# Fitting a minibinder to a Fic family protein

The surface we are covering belongs to a Fic family protein from Pseudomonadota. It is built from helices and adjoining loops, with hydrophobic side chains interspersed with charged ones. A 75-residue minibinder lies across it, making contact through its second and third helices. All the structures and binding effects you will hear about are computed predictions, not measurements.

Here is the target: MDFSSPLRRCAAAPQIPRLLDVFERDCLAKYMPCRPDLDENLIRAIAVTHVEFILIHPFREGNGRLSRLLADVMAVQAGYVPLDYSSWERNKEAYFAAINQGLNCNYEPMEYWVRQALWT

And here is the starting binder: QRTIKELLKELRELNDESPQPFMDDFIERMEDYAESLEEMAKELGSEEDRRMFRFLVKILSILVQAMIDYMKRNQ

Predicted structure:
């Protein structure tokens, strides 16, 4: 299922360069490669990176799919299998609400959904 | 540095030698996004567009390189 439904905030054009710099510094440099020794923080790393990429909304379409591929890469690098998004598909309103909480820098709701998607 | 297409060629060769279920879909999706970047490159008008383009090239390169490294560690 395509999760590219309407995002609540595409960043305003003047803010884009700053958001990209922050994403590169605070997500990519910090969490990629996603190493096995990040186990206790893996869920947070995936949740923050997933939400922040969606909020940047860099493509006209396909941002949801790419943000999920990013999460899958992080999980696989850490020794897991690709995530199972079926619970997100069944609970779209709560999933989108979790994305919107990233606007307040609250990633705990998305951490919940990342746990549901993670397989041991 | 290596282009996204060169990285995808290496990843495809690694997957051909030791196939992984996730890799076929991953490679196809990355090829689709790389084509989208080629179309974007034809119409870069503003500095904001150029900055976003560089960001997306970096993202795709990091993702494909991460999977290359993963495949090499796991044979």
């Amino acid at each position: 299922m395509d999760f590219s439904s309407p995002l609540r905030r595409c960043a305003a054009a003047p803010q884009i360069p700053r958001l990209l710099d922050v994403f590169e510094r605070d997500c990519l440099a910090k969490y990629m490669p996603c190493r096995p020794d990040l186990d206790e923080n893996l869920i947070r790393a995936i949740a923050v990176t997933h939400v922040e990429f969606i909020l940047i909304h860099p493509f006209r379409e396909g941002n949801g799919r790419l943000s999920r591929l990013l999460a899958d890469v992080m999980a696989v690098q850490a020794g897991y299998v690709p995530l199972d998004y079926s619970s997100w598909e069944r609970n779209k309103e709560a999933y989108f609400a979790a994305i919107n909480q990233g606007l307040n820098c609250n990633y705990e709701p998305m951490e919940y959904w990342v746990r549901q998607a993670l397989w041991t | 540095q290596r282009t996204i297409k060169e990285l995808l060629k290496e990843l495809r060769e690694l997957n051909d030698e030791s196939p992984q279920p996730f890799m076929d879909d991953f490679i196809e999706r990355m090829e689709d996004y790389a084509e989208s970047l080629e179309e974007m490159a034809k119409e870069l008008g503003s500095e904001e567009d150029r900055r976003m383009f560089r960001f997306l090239v970096k993202i795709l390169s990091i993702l494909v390189q991460a999977m290359i490294d993963y495949m090499k560690r796991n044979q």

## Trial 1: L56D

We begin on the binder's third helix, where Leu56 rests against the target's Pro58 and Phe59. Aspartate here brings a large predicted gain, so we carry it forward. The binder repositions, and Asp56 hydrogen-bonds to the target's His57 while touching Leu66. That polar partner may help, though the new seating of the whole binder could matter as much.

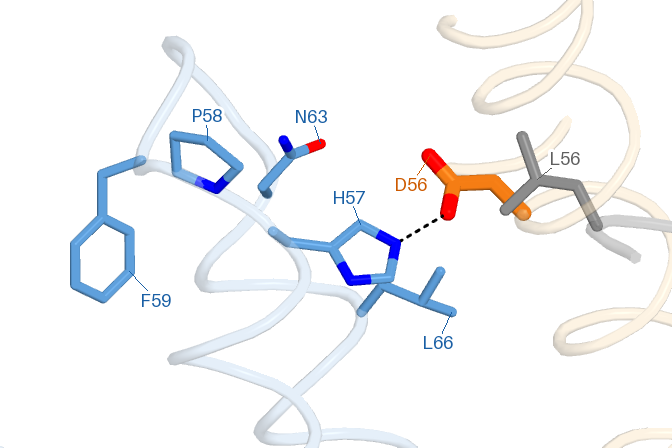
L56D beside the target's His57, Pro58, Phe59 and Leu66, with the old side chain gray, the new one orange and target residues blue. The close-ups each come from a single predicted structure, whose polar contacts are dashed; the text goes by what most predictions agree on, which may be fewer bonds.

## Trial 2: E28D, S36E and D56F

The binder's Glu28 has no lasting contact, while Ser36 and Asp56 hydrogen-bond to the target's Arg65 and His57, respectively. Changing all three leaves predicted binding about level, and we keep Asp56. Asp28 stays uninvolved, Glu36 forms a salt bridge with the target's Arg65, and Phe56 meets Arg65, Leu66 and Leu69 as the binder moves. These contacts may compensate for the missing histidine bond.

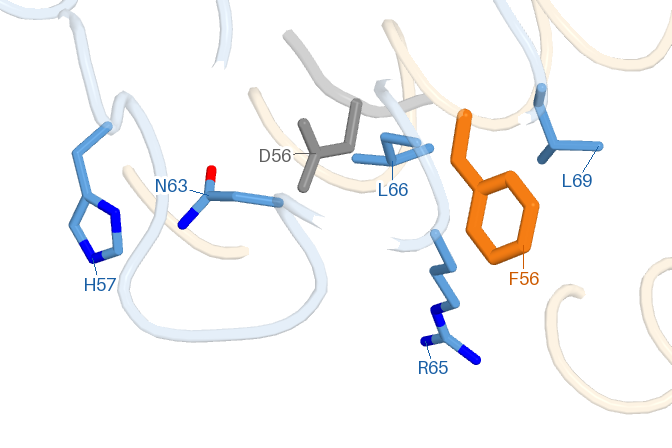
D56F with the target's His57, Arg65, Leu66 and Leu69.

## Trial 3: R29Y

On the binder's second helix, Arg29 lies along the target's Leu69 and forms a salt bridge with Asp72. With tyrosine, we get a large predicted loss. The ring touches the target's Arg65 and Leu69 but offers Asp72 no positive charge, which is the likely cost.

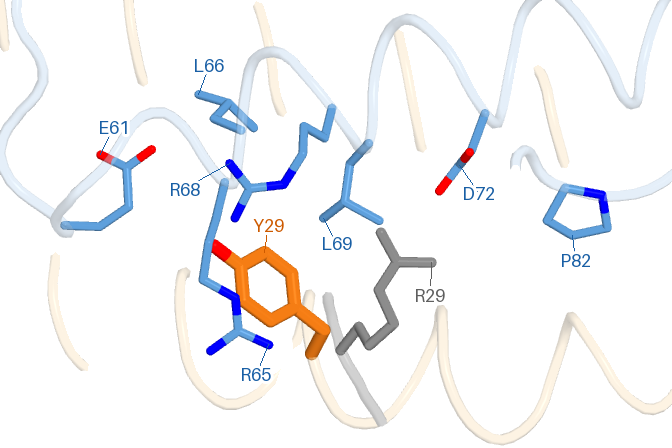
R29Y with the target's Arg65, Leu69 and Asp72.

## Trial 4: K58R

The binder's Lys58 leans on the target's Glu24 and pairs with its charge. Arginine makes no appreciable difference to the prediction, so lysine stays. Both the contact and the salt bridge survive, suggesting that either long, positive side chain serves.

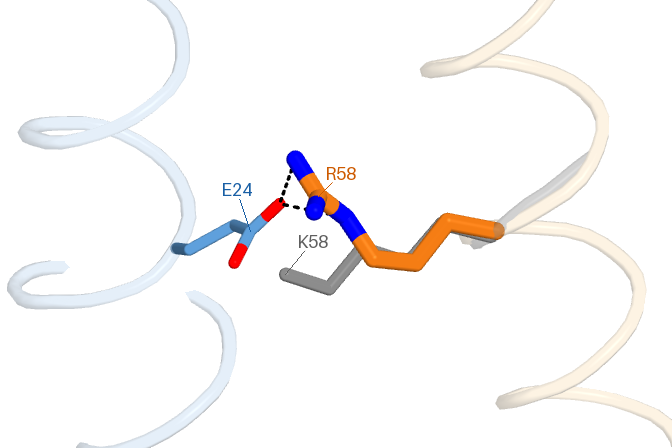
K58R beside the target's Glu24.

## Trial 5: K58V

Now the same lysine, partner to the target's Glu24, becomes valine. The predicted loss is large. The complex cannot be modelled reliably, so we have no new contacts to read. Plausibly, valine fails because it lacks the reach and charge that lysine and arginine share.

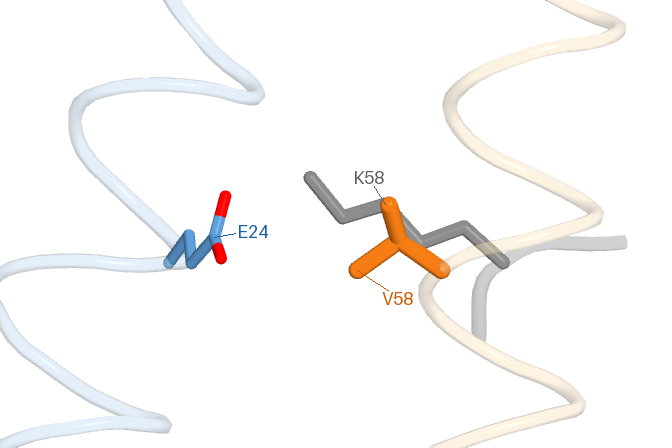
K58V with the target's Glu24.

## Trial 6: Y70L

Late in the binder's third helix, Tyr70 touches the target's Val76. Predicted binding holds steady with leucine, and we retain tyrosine. Leucine reaches the same valine, so this contact seems to need only a nonpolar surface.

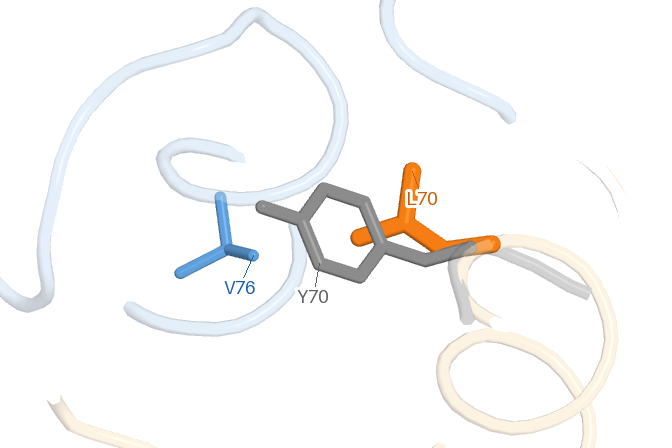
Y70L beside the target's Val76.

## Trial 7: R29L

We return to the binder's Arg29, which spans the target's Leu69 and Asp72, and try leucine. A large predicted loss follows. The binder settles differently, with Leu29 against the target's Arg65 and Leu69. Tyrosine and leucine both preserve the Leu69 contact and both give up the salt bridge, which points to the charge as what matters.

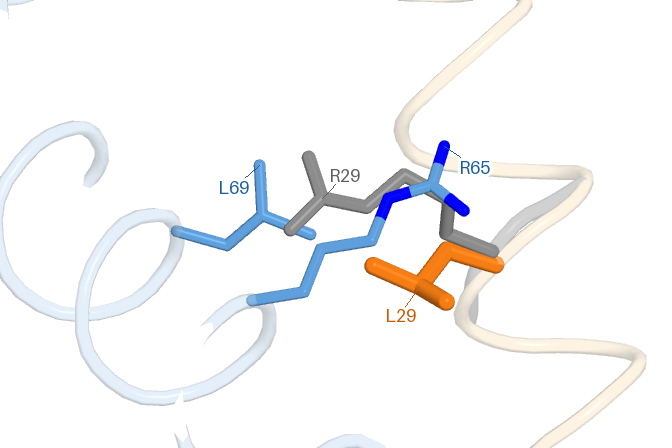
R29L with the target's Arg65 and Leu69, the old binder superimposed on the new pose.

## Trial 8: F26L, E48I and I59V

The binder's Phe26 covers the target's Leu69, Asp72 and Val73. Glu48 touches the target's Ala13, and Ile59 meets its Leu28 and Leu66. Together, the substitutions yield a predicted gain, and all three enter the best design so far.

Leu26 only grazes the target, and Val59 keeps the target's Leu66. Ile48 spreads across its Ala13, Ile16 and Pro17, a nonpolar patch that should suit isoleucine. The binder's Arg51 also regains salt bridges to the target's Asp21 and Glu24. We cannot assign the credit to any one substitution.

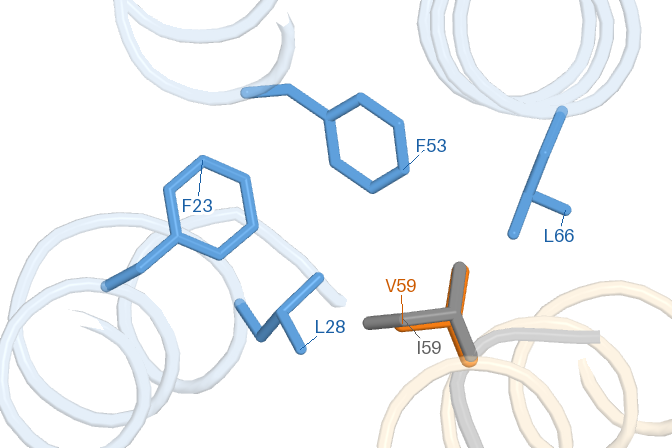
I59V with the target's Phe23, Leu28, Phe53 and Leu66.

## Trial 9: I48E, L60F and N74Q

The binder's Ile48 covers that nonpolar patch, Leu60 brushes the target's Leu69, and Asn74 has no regular partner. This combination is predicted to be roughly neutral, and we leave it behind. Glu48 touches the target's Ala13 and Ile16 but not Pro17, Phe60 reaches its Leu66 and Leu69, and Gln74 remains unengaged. The binder's Arg51 loses its salt bridges. Opposing effects may cancel, or each may be small.

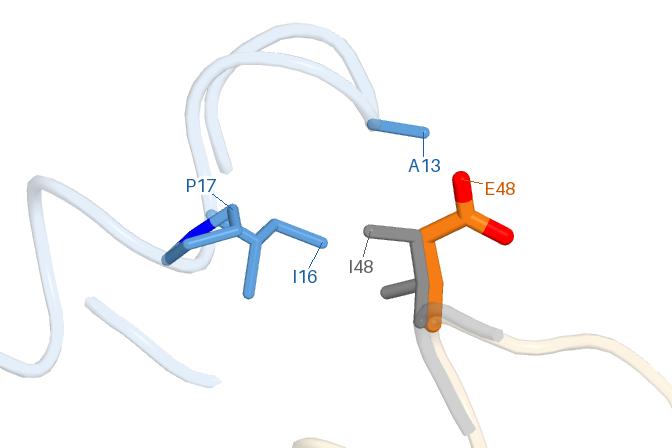
I48E with the target's Ala13, Ile16 and Pro17.

## Trial 10: F22V

In the binder's second helix, Phe22 sits against the target's Val76, Val81 and Pro82. Shrinking it to valine brings neither a predicted gain nor a loss, so phenylalanine remains. Valine still touches the target's Val76 and Pro82, which apparently suffices.

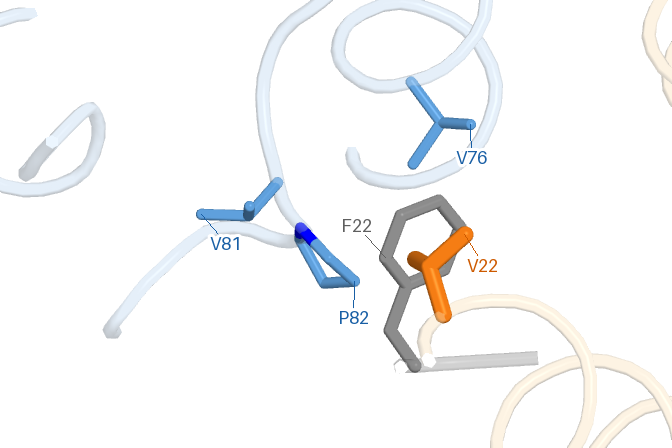
F22V with the target's Val76, Val81 and Pro82.

## Trial 11: V59R

The binder's Val59 contacts the target's Leu66. Put arginine there, and the result is a large predicted loss. Yet Arg59 reaches the target's Leu20, Phe53, His57 and Leu66 and hydrogen-bonds to Asn63. Burying a long, charged group in a largely hydrophobic spot, which accommodates isoleucine or valine, probably costs more than those contacts repay.

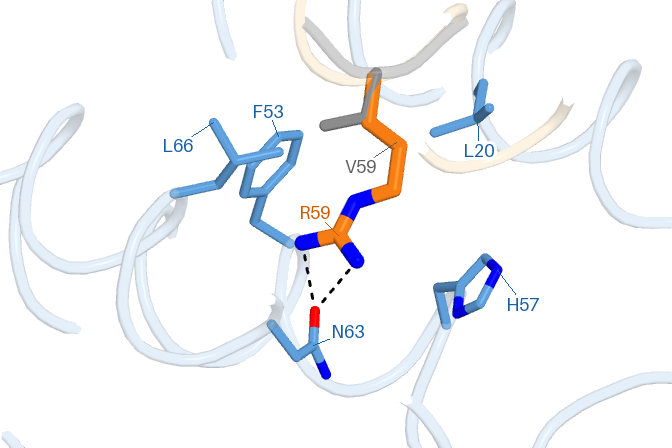
V59R with the target's Leu20, Phe53, His57, Asn63 and Leu66, the old binder superimposed on the new pose.

## Trial 12: M30I

The binder's Met30 rests on the target's Leu69. With isoleucine the prediction is essentially unchanged, and methionine stays. The Leu69 contact persists, so one hydrophobic side chain seems to stand in for the other.

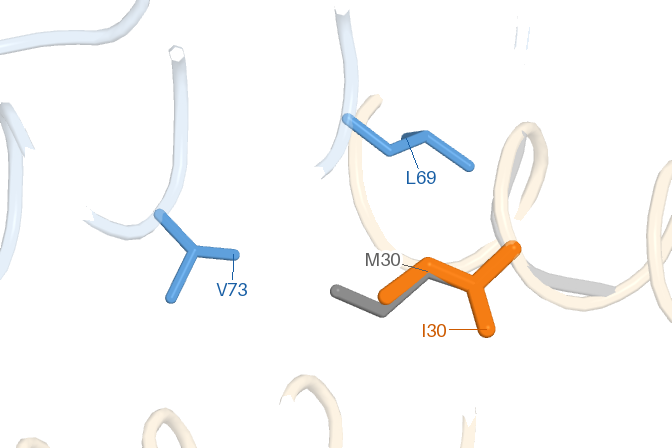
M30I with the target's Leu69 and Val73.

## Trial 13: M52F, L63V and M67Y

All three sit on the binder's third helix. Met52 touches the target's Ile16, Leu20, His57 and Pro58; Leu63 meets its Leu69, Leu70 and Val73; and Met67 lies against its Val73 and Val76. The set produces a predicted loss.

Phe52 trades the target's Leu20 and Pro58 for Ile56 and Arg60, Val63 retains only Val73, and Tyr67 exchanges Val76 for Gln77. A poorer hydrophobic fit is a reasonable explanation, though we cannot single out a substitution.

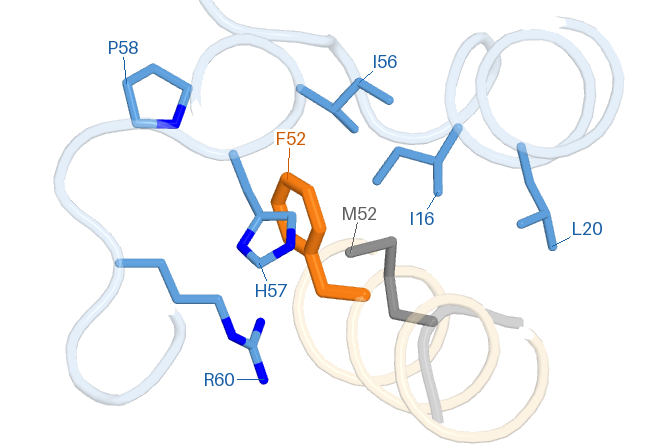
M52F with the target's Ile16, Leu20, Ile56, His57, Pro58 and Arg60.

## Trial 14: L26G

The binder's Leu26 only skims the target's Leu69 and Asp72. Replacing it with glycine causes a large predicted loss. Gly26 makes no sustained contact, the binder moves, and its Arg29 and Ser36 lose contacts with the target. Leucine's light touch hardly explains this. Glycine may weaken the helix or remove internal support that leucine and phenylalanine both provide.

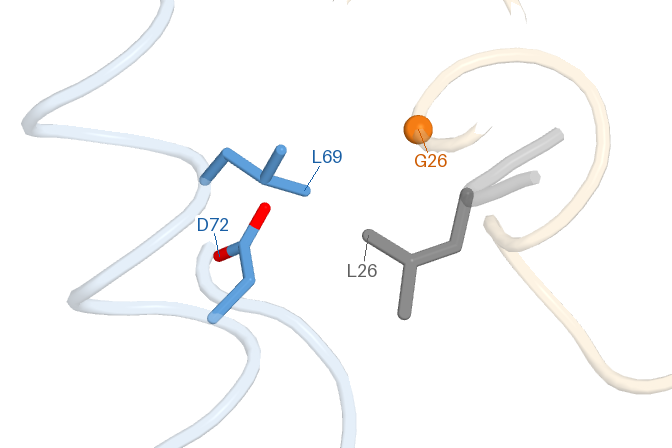
L26G with the target's Leu69 and Asp72.

## Trial 15: R51E

The binder's Arg51 lies along the target's Pro17 and Leu20, with salt bridges to Asp21 and Glu24. Reversing its charge leaves predicted binding much the same, and we keep arginine. Glu51 retains only the proline contact. Those salt bridges evidently add little, perhaps because water competes for the charges.

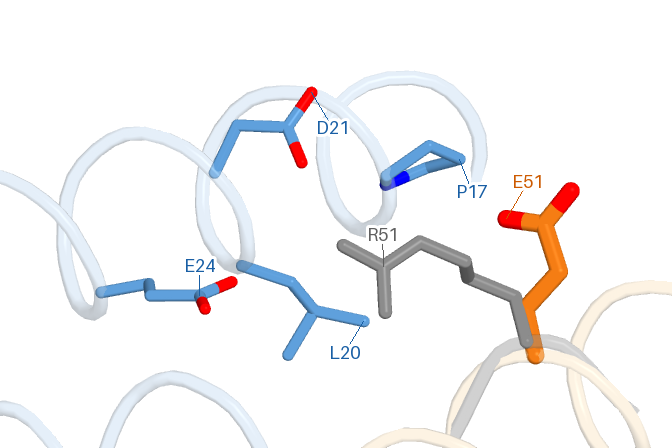
R51E with the target's Pro17, Leu20, Asp21 and Glu24.

## Trial 16: Y33V, R51Y and F55R

The binder's Tyr33 touches the target's Gly62, Arg65 and Leu66, while Arg51 has the partners we just met. Phe55 nestles among the target's Leu20, Phe23, Glu24, Phe53 and His57. Changing all three comes out about even in the prediction, so the best design so far stands.

Val33 now meets the target's Leu69, and Tyr51 its Ile16 and Pro17. Arg55 keeps the target's Leu20 and Phe53 and hydrogen-bonds to Asn63 and the Phe53 backbone, despite approaching the positive Arg60. The binder's Asp56 swaps the target's His57 for a salt bridge with Arg60. These new polar contacts may offset what is lost.

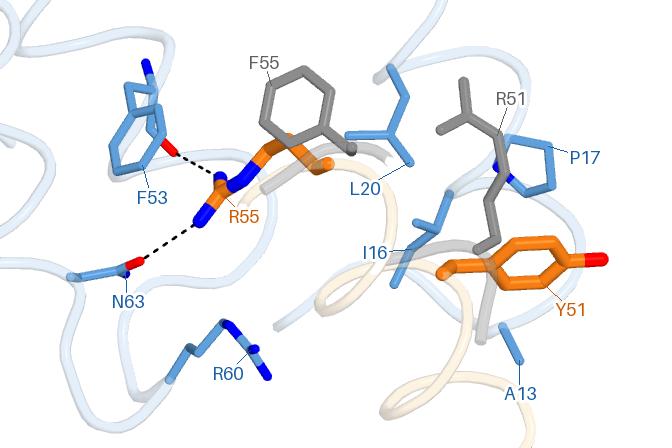
F55R and R51Y with the target's Ile16, Pro17, Leu20, Phe53, Arg60 and Asn63.

## The overall best design

The best design comes from trial 8 and carries F26L, E48I, L56D and I59V. It shows a large predicted gain over the start, and its interface is modelled with confidence.

Here is its sequence: QRTIKELLKELRELNDESPQPFMDDLIERMEDYAESLEEMAKELGSEIDRRMFRFDVKVLSILVQAMIDYMKRNQ

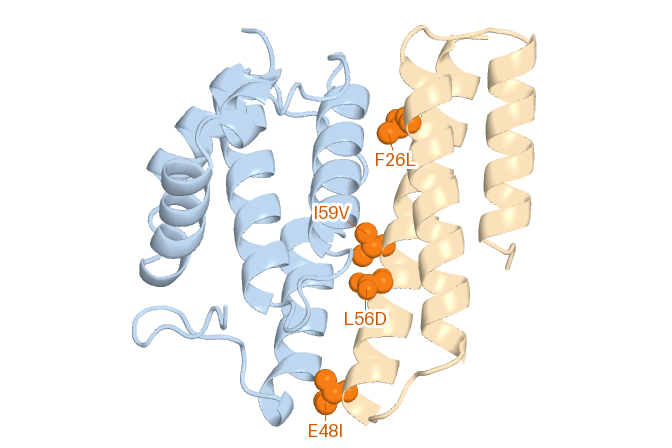
The whole final complex, with the target pale blue, the binder pale orange and side chains that differ from the start as orange spheres.

## What this target wants

The predictions favor positive charges at two binder positions: arginine at 29 for the target's Asp72, and lysine or arginine at 58 for its Glu24. The charge at binder position 51 is dispensable. At binder position 56 they prefer aspartate, near the target's His57, to the original leucine, although phenylalanine is tolerated alongside other substitutions.

Between these polar contacts, the favored surface is mostly hydrophobic. The binder's Ile48, Met52 and Phe55 cover the region around the target's Ile16 and Leu20, a compact Val59 meets its Leu66, and Leu63 and Met67 flank its Val73. Binder positions 22, 30 and 70 accept other nonpolar side chains.

On the binder, the predictions argue against uncharged replacements at 29 or 58, arginine at 59, glycine at 26, and the combination of M52F, L63V and M67Y. They reward a side chain whose size and chemistry fit its surroundings more than one that simply touches more of the target.